# Designing a nanobody against MobC

The target is MobC from Bacteroidales, a relaxosome protein involved in plasmid mobilization.

Target sequence: MKANKRDRIVKVRLTNLEYEELTKASKSSKCMSDYFRQRVFRKGVGLIDPKEFIRSMDEICLEMKRIGNNINQLARYVNIHKEEVNQEVLNEVEKKMAEYVIMQDKLNVTWRKLMSIK

Starting nanobody sequence: QVQLVESGGGLVQPGGSLRLSCVASGFTVSDNQMNWFRQAPGKEREFVAGVLGEGGFTYYADSVKGRFTVSRDDAKNTVYLQMNSLKPEDTGVYYCKRQGFPFMPDLWGQGTQVTVSS

Computed backbone of the complex, before any changes:
């Protein structure tokens, strides 16, 4: 079975801006054509890009901060208005706060293990 | 410099009581969410109880609810854990923690040993 040769050529006209964007985007690759093939014919990605991983974790951290703030605001409201709030609601807010703290600790432990294994 | 120092641990018989103290330096406990965790030998660290900064809302793990009470003394910048009706399964090192943002370094004390045995 013969190896596949790259003997077909495609020409594409680009504006100066498009060329500059392609040149910048392909800087980490061997050349522009290598970058183009990676983007168009991309096959099975086994490794996580470290920069994309860190960005995803930052997004998760932001969302957890927002959730934590919302739980804190709700907990403050029910604590101030204890006599007006149903006891079952107060108990549920307490449970959710405890669950959030537990989850955050588990995430932080996992994160520190990942950062220190190397 | 910011630190937490726990004290008040010791050896106690089942059914006994202990009061743990967590003295904070370098920040104000009433402006922060403060939590107690514990770790028995060979086991994972687990959440015990906590208190929100504003409003003083308290929350507990199911295993200690009704037996433990978290409180604080703002004048002494100290968080307390009153532990009543102690059981052998409450044995472990108790840590005071200032709750931080996800994936940020947590502020932990060094811990205080609690041993419940006959």
């Amino acid at each position: 079975m013969k190896a596949n040769k790259r003997d077909r050529i495609v020409k594409v006209r680009l504006t100066n801006l498009e060329y500059e964007e392609l040149t910048k985007a392909s800087k980490s690759s061997k050349c522009m054509s290598d970058y183009f093939r990676q983007r168009v014919f991309r096959k099975g990605v086994g490794l996580i890009d470290p920069k994309e991983f860190i960005r995803s974790m930052d997004e998760i951290c932001l969302e957890m901060k927002r959730i934590g703030n919302n739980i804190n605001q709700l907990a403050r409201y029910v604590n101030i208005h204890k006599e007006e709030v149903n006891q079952e609601v107060l108990n549920e807010v307490e449970k959710k706060m405890a669950e959030y703290v537990i989850m955050q600790d588990k995430l932080n432990v996992t994160w520190r293990k990942l950062m220190s294994i190397k | 410099q910011v630190q937490l120092v726990e004290s008040g641990g010791g050896l106690v018989q089942p059914g006994g009581s202990l009061r743990l103290s967590c003295v904070a330096s370098g920040f104000t406990v009433s402006d922060n969410q403060m939590n107690w965790f514990r770790q028995a030998p060979g086991k994972e660290r687990e959440f015990v109880a906590g208190v929100l900064g504003e409003g003083g809302f308290t929350y507990y793990a199911d295993s200690v609810k009704g037996r433990f009470t978290v409180s604080r003394d703002d004048a002494k910048n100290t968080v307390y854990l009153q532990m009543n009706s102690l059981k052998p399964e409450d044995t472990g090192v108790y840590y005071c923690k200032r709750q931080g943002f996800p994936f940020m370094p947590d502020l932990w004390g060094q811990g205080t040993q609690v041993t419940v045995s006959s």

Numbering is sequential along each chain, with no antibody scheme. The site is helical, mixing hydrophobic target residues (C61, M97, V101, L107, W111) with polar and charged ones (K65, R76, N79, E94, Q104, D105, N108). The binder meets it mainly through its CDR2 and CDR3 loops and nearby framework.

All structures and outcomes here are computed, and none has been checked by experiment. Each variant makes changes to the incumbent, the best binder design so far.

## Variant 1

Problem: Is the variant with P102->G and F103->D predicted to bind more or less avidly than the starting design?

Solution: Less avidly. In the starting CDR3, P102 rests on target C61, M64 and Q104, and F103 lies against target M57, C61, L107 and W111. The variant cannot be placed reliably, so its contacts are unknown. Removing both rings and adding a charge probably suits this largely hydrophobic patch poorly.

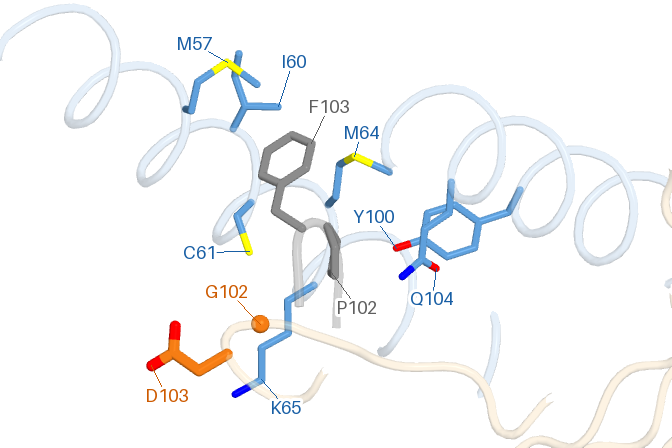
P102->G and F103->D laid onto the earlier pose, with old side chains gray, new ones orange and target residues, including M57, C61 and M64, blue. Each close-up shows one of several predicted models, with close polar atoms joined by dashes; the text follows the consensus of the predictions, so the two can differ.

## Variant 2

Problem: Is predicted binding preserved, improved or reduced following G55->M and G56->L?

Solution: Greatly reduced. In CDR2, the G55 backbone hydrogen-bonds to target N79, which binder G56 only grazes. No dependable model of the new complex emerges. Bulky side chains may crowd the helix or disfavor a turn that glycine allows.

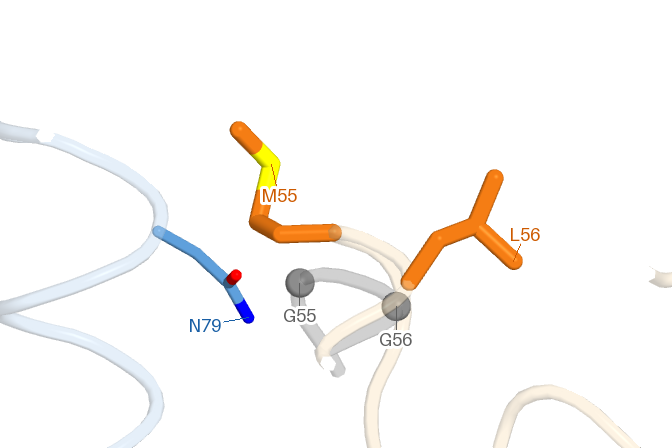
G55->M and G56->L beside target N79.

## Variant 3

Problem: Relative to the incumbent, do E54->D and F103->S make a tighter or looser predicted binder?

Solution: Much looser. Binder E54, in CDR2, forms a salt bridge with target R76, while binder F103 covers the hydrophobic patch. The new arrangement is uncertain, but aspartate has less reach and serine offers little nonpolar surface, so either change could contribute.

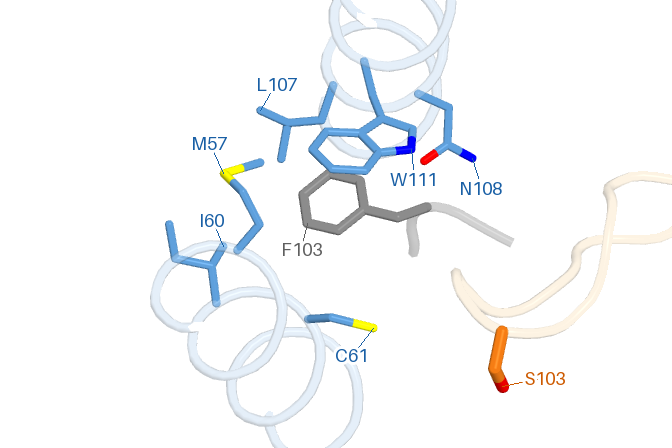
F103->S laid onto the earlier pose, near target M57, C61, L107 and W111.

## Variant 4

Problem: Does the design gain or lose predicted affinity with L52->G and G56->A?

Solution: It loses affinity. In the incumbent's CDR2, L52 sits against target N72 and M97, and G56 brushes target N79. The variant has no trustworthy placement. Losing the leucine plausibly leaves a gap, though an effect of alanine on the loop cannot be excluded.

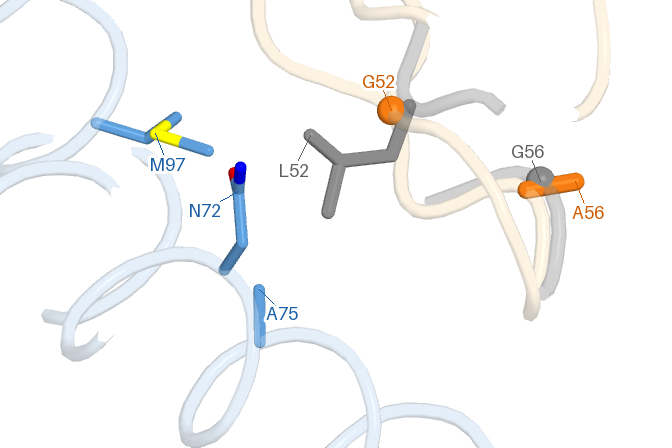
L52->G and G56->A with target N72, A75 and M97.

## Variant 5

Problem: Are L52->V and F103->S a gain or a loss for modelled binding?

Solution: Seemingly a loss. Valine may fall short of target N72 and M97, and serine cannot cover target L107 and W111 as phenylalanine does. These explanations are inferences, since the variant's position on the target is unresolved.

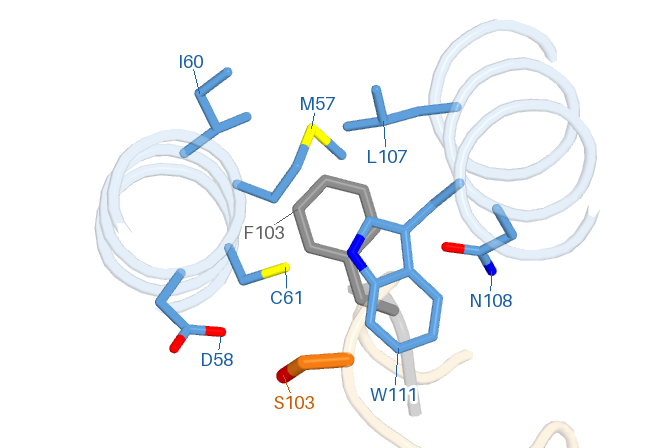
F103->S among target M57, C61, L107 and W111.

## Variant 6

Problem: With G100->D and F101->P, is the nanobody expected to bind more or less avidly?

Solution: More avidly, and this variant becomes the incumbent. In CDR3, D100 keeps the backbone hydrogen bond to target Q104. Binder F101 leans on target K65, whereas its proline replacement only skims target K65 and Q104. Binder P102 now meets that lysine, and binder K97 loses its salt bridge to target D105.

The contacts alone do not explain the gain. Replacing glycine and adding proline may stiffen the loop in a useful shape, but neither change is tested separately.

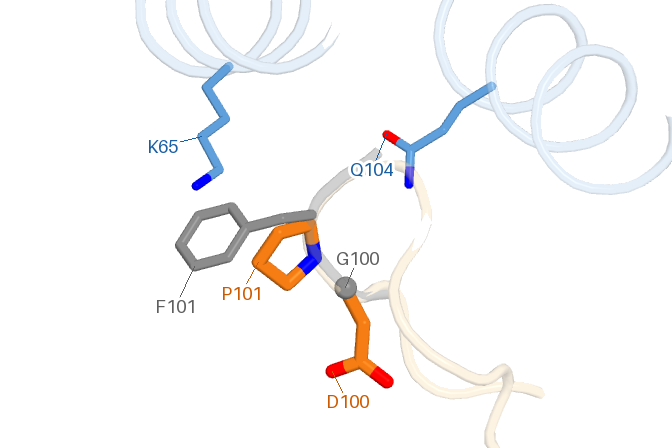
G100->D and F101->P beside target K65 and Q104.

## Variant 7

Problem: Do E54->Q and F103->D preserve, improve or reduce computed binding?

Solution: They reduce it sharply. Neutral Q54 in the binder gives up the salt bridge to target R76 and finds no lasting contact. Binder D103 still touches target C61 and pairs with target K65, but leaves target M57, I60, L107 and W111. The salt bridge to target D105 also passes from binder R45 to K97. The new charge pairs apparently cannot repay these losses.

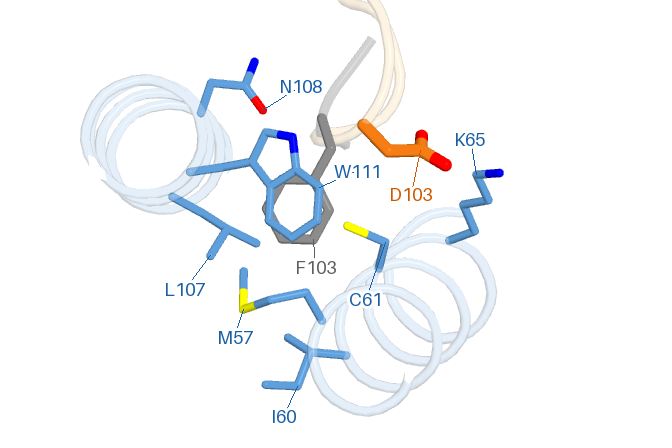
F103->D with target C61, K65, L107 and W111.

## Variant 8

Problem: Is the variant with Y59->F and P101->N modelled as tighter or looser than the incumbent?

Solution: Looser. In CDR2, F59 retains tyrosine's contacts with target E94, M97 and V101 and adds target A98. Binder N101 settles against target K65, and binder F57 reaches target M97. These added contacts do not account for the decline, which may reflect the lost hydroxyl or a more flexible CDR3.

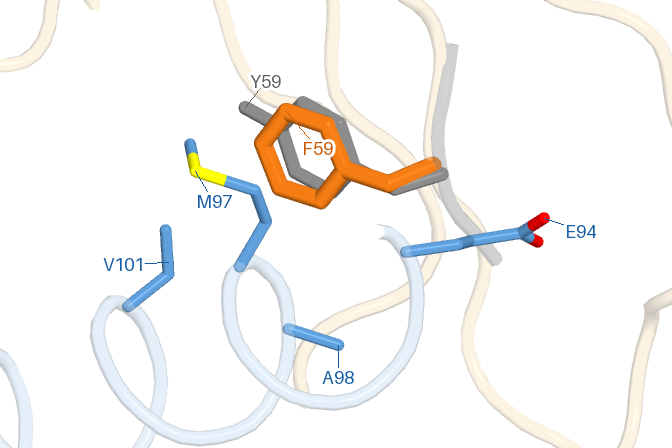
Y59->F against target E94, M97, A98 and V101.

## Variant 9

Problem: Is affinity predicted to rise or fall with P101->F and F103->G?

Solution: It falls steeply. Binder F101 again rests on target K65. Binder G103 keeps the backbone hydrogen bond to target N108 but has no side chain for the hydrophobic patch. Among other shifts, binder D100 loses its bond to target Q104 and binder P102 moves onto target L107. The vacated patch is a likely cause, although the loop also loses a proline.

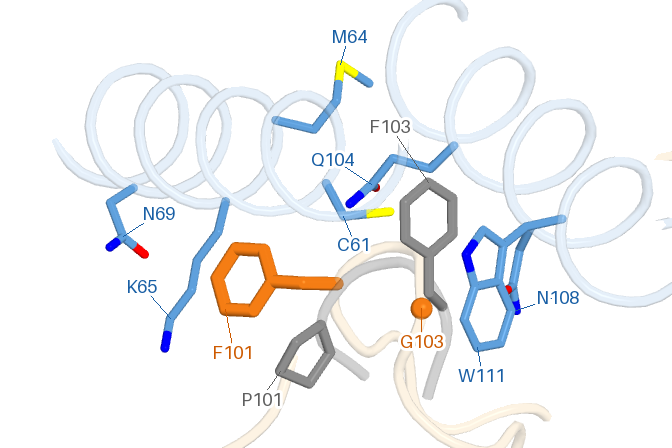
P101->F and F103->G near target C61, K65, N108 and W111.

## Variant 10

Problem: Would Y59->N with F103->Y be a gain or a loss for predicted binding?

Solution: Seemingly a large loss, and no convincing bound arrangement is found. Asparagine is probably too small and polar to replace binder Y59 over target M97 and V101. Tyrosine at binder position 103 keeps the ring but brings a hydroxyl that may be costly to bury.

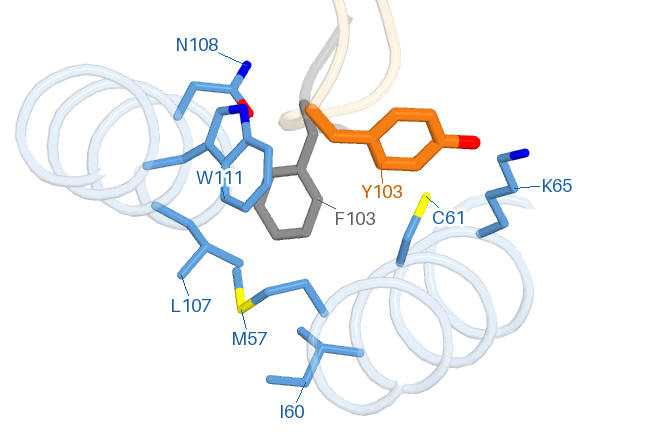
F103->Y laid onto the earlier pose, near target M57, I60, L107 and W111.

## Variant 11

Problem: Is binding expected to be more or less avid after F57->K and F103->L?

Solution: Far less avid. In the incumbent's CDR2, F57 spans target A75, N79, V93 and E94. Leucine keeps binder position 103 hydrophobic, so the flexible, charged lysine is the more obvious suspect. Without a reliable model of the complex, however, a poor leucine fit remains possible.

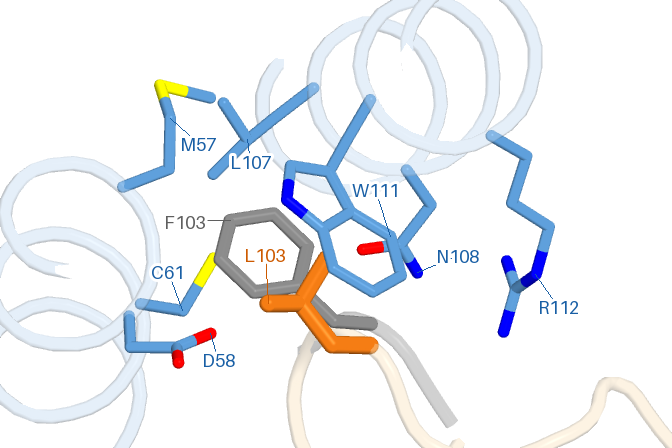
F103->L among target M57, C61, L107 and W111.

## Variant 12

Problem: Following F57->T and Y59->Q, is modelled binding preserved, improved or reduced?

Solution: Greatly reduced. Together, binder F57 and Y59 cover a target surface running from A75 and N79 to M97 and V101. The new contacts cannot be established, but smaller polar side chains probably fail to replace that broad aromatic cover.

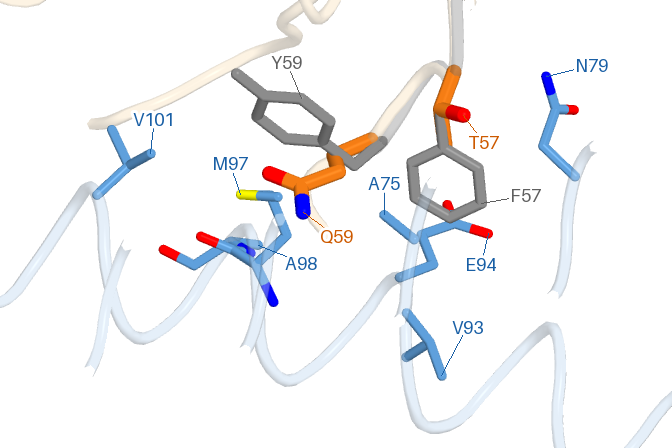
F57->T and Y59->Q laid onto the earlier pose, with target A75, V93, E94, M97 and V101.

## Variant 13

Problem: Compared with the incumbent, is the variant with Y59->F and F103->I a tighter or looser predicted binder?

Solution: Neither; predicted affinity is about the same, and the incumbent stays. Binder I103 no longer reaches target M57 and I60, but holds target C61, L107 and W111 and the backbone bond to target N108. Binder F59 adds target A98, and binder F57 adds target M97. Both changes appear tolerable, perhaps because they stay hydrophobic, although opposing effects could cancel.

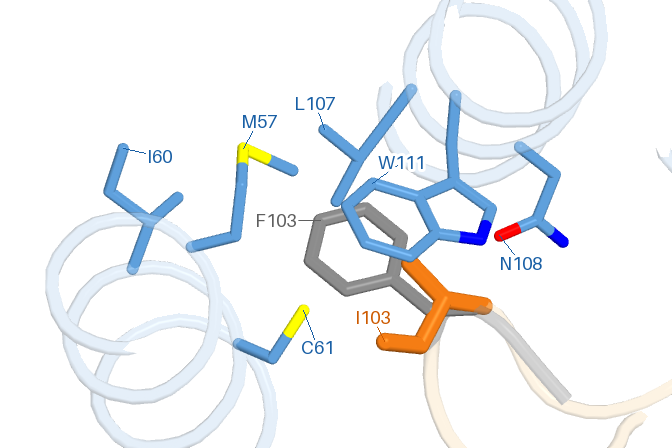
F103->I with target M57, I60, C61, L107 and W111.

## Variant 14

Problem: Does the nanobody gain or lose computed affinity with G56->E and P102->K?

Solution: It loses a great deal. Binder E56, like glycine, only grazes target N79. Binder K102 abandons proline's contacts with target C61, M64 and Q104 and touches only target K65, where like charges may repel. Backbone hydrogen bonds from binder Y60 to target E94 and from binder D100 to target Q104 also disappear, suggesting a wider disturbance.

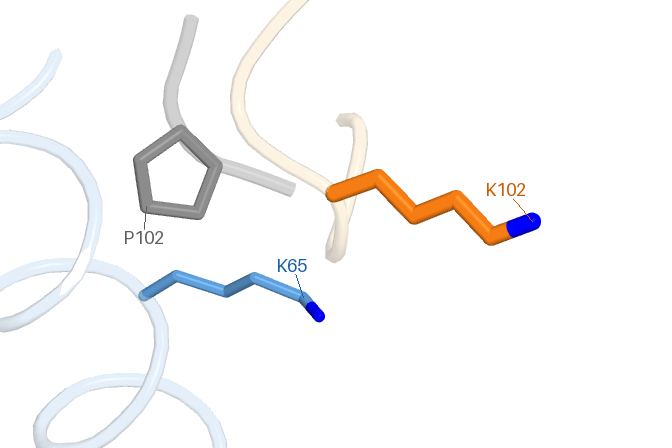
P102->K beside target K65, with the old binder laid onto the new pose.

## Variant 15

Problem: Do the predictions make T58->N and Y59->W a gain or a loss for binding?

Solution: Seemingly a loss. Binder position 58 has only a glancing contact with target E94 either way. Binder W59 keeps target E94 and M97 but trades target V101 for A98. Binder Q33 gains a hydrogen bond to target N72, while binder Y60 loses its backbone bond to target E94. The larger ring may displace this stretch of the binder.

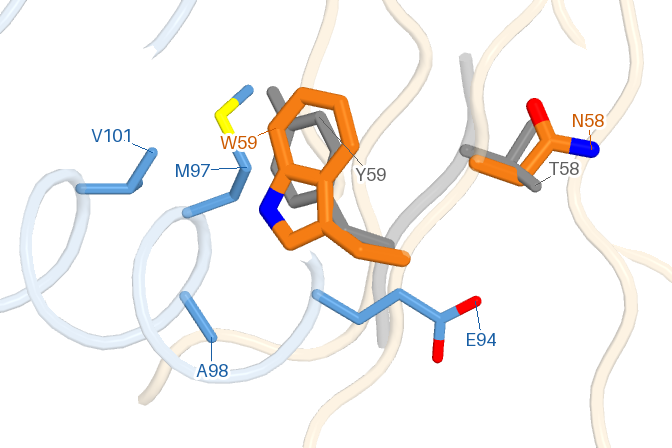
T58->N and Y59->W against target E94, M97, A98 and V101.

## Variant 16

Problem: Is the variant with Q99->L and P102->L predicted to bind more or less avidly than the incumbent?

Solution: About equally avidly, so neither change is kept. In CDR3, L99 loses the hydrogen bond to target Q104 and only brushes target Y100 and Q104. Binder L102 retains target C61, M64 and Q104 and exchanges target K65 for L107. Binder F37 slips off target V101, and binder F103 off target I60 and C61. Leucine's new hydrophobic contact may offset these losses.

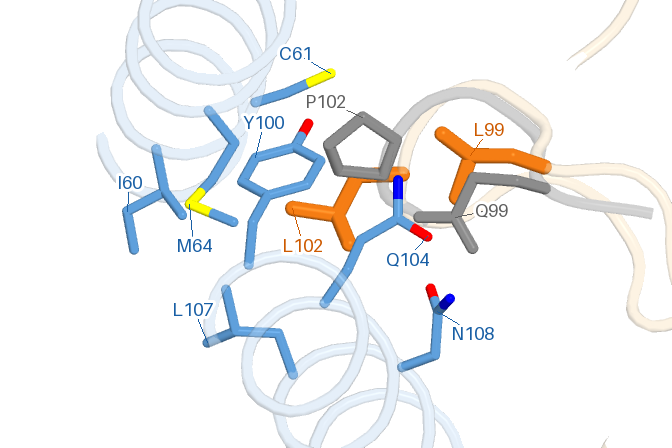
Q99->L and P102->L near target C61, M64, Y100, Q104 and L107.

## Variant 17

Problem: Is predicted binding preserved, improved or reduced by F103->I and D106->E?

Solution: Improved, and both changes are kept. Binder I103 holds target C61, L107, W111 and the backbone bond to target N108, while giving up target M57 and I60. Binder P102 loses target M64. Also in CDR3, E106 keeps aspartate's salt bridge to target R112 and hydrogen bond to target N108, and remains near the like-charged target D105. Its close packing shifts from target R112 to N108.

Glutamate's extra reach may improve the geometry of these polar contacts. The unchanged outcome of variant 13, which also carries I103, fits that reading, but neither change is isolated.

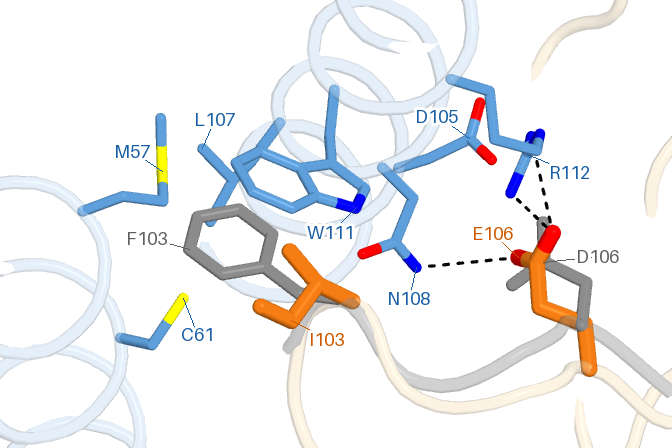
F103->I and D106->E with target C61, D105, L107, N108, W111 and R112.

## What this target wants from a binder

The best design is variant 17, which carries G100->D, F101->P, F103->I and D106->E. Its predicted binding is far better than that of the starting design, with moderate confidence in the modelled interface.

Final sequence: QVQLVESGGGLVQPGGSLRLSCVASGFTVSDNQMNWFRQAPGKEREFVAGVLGEGGFTYYADSVKGRFTVSRDDAKNTVYLQMNSLKPEDTGVYYCKRQDPPIMPELWGQGTQVTVSS

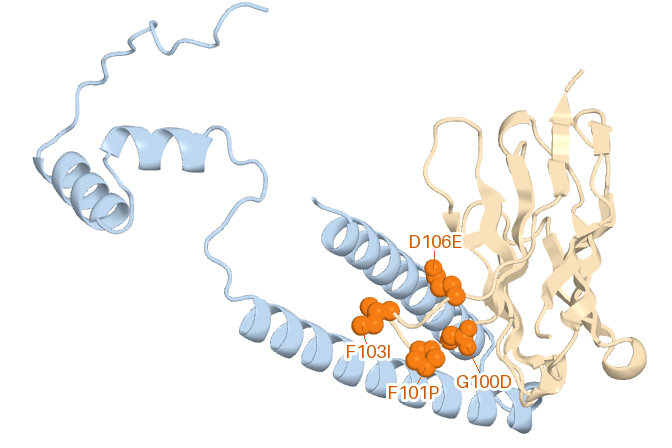
The whole final complex, with the target pale blue, the binder pale orange and side chains that differ from the start as orange spheres.

In CDR3, the predictions favor phenylalanine or isoleucine at position 103, against target C61, L107 and W111, and a nonpolar neighbor such as proline or leucine at binder position 102. They also favor binder D100 and P101 as a pair, possibly for loop shape, and binder E106, alongside I103, facing target N108 and R112.

In CDR2, they favor keeping L52 against target M97, binder E54 paired with target R76, and the binder's glycines at 55 and 56. Binder F57 and a tyrosine, or perhaps phenylalanine, at 59 supply aromatic cover. Binder N35, F37, R45 and F47 meet the helix around target V101 and D105, but no variant tests alternatives there.

The predictions disfavor variants that put glycine, polar or charged residues on the hydrophobic contacts, enlarge the CDR2 glycines, or place lysine beside target K65. Because every variant combines changes, these preferences are inferences. Overall, the predictions favor keeping the hydrophobic cover while adjusting the shape and polar reach of CDR3.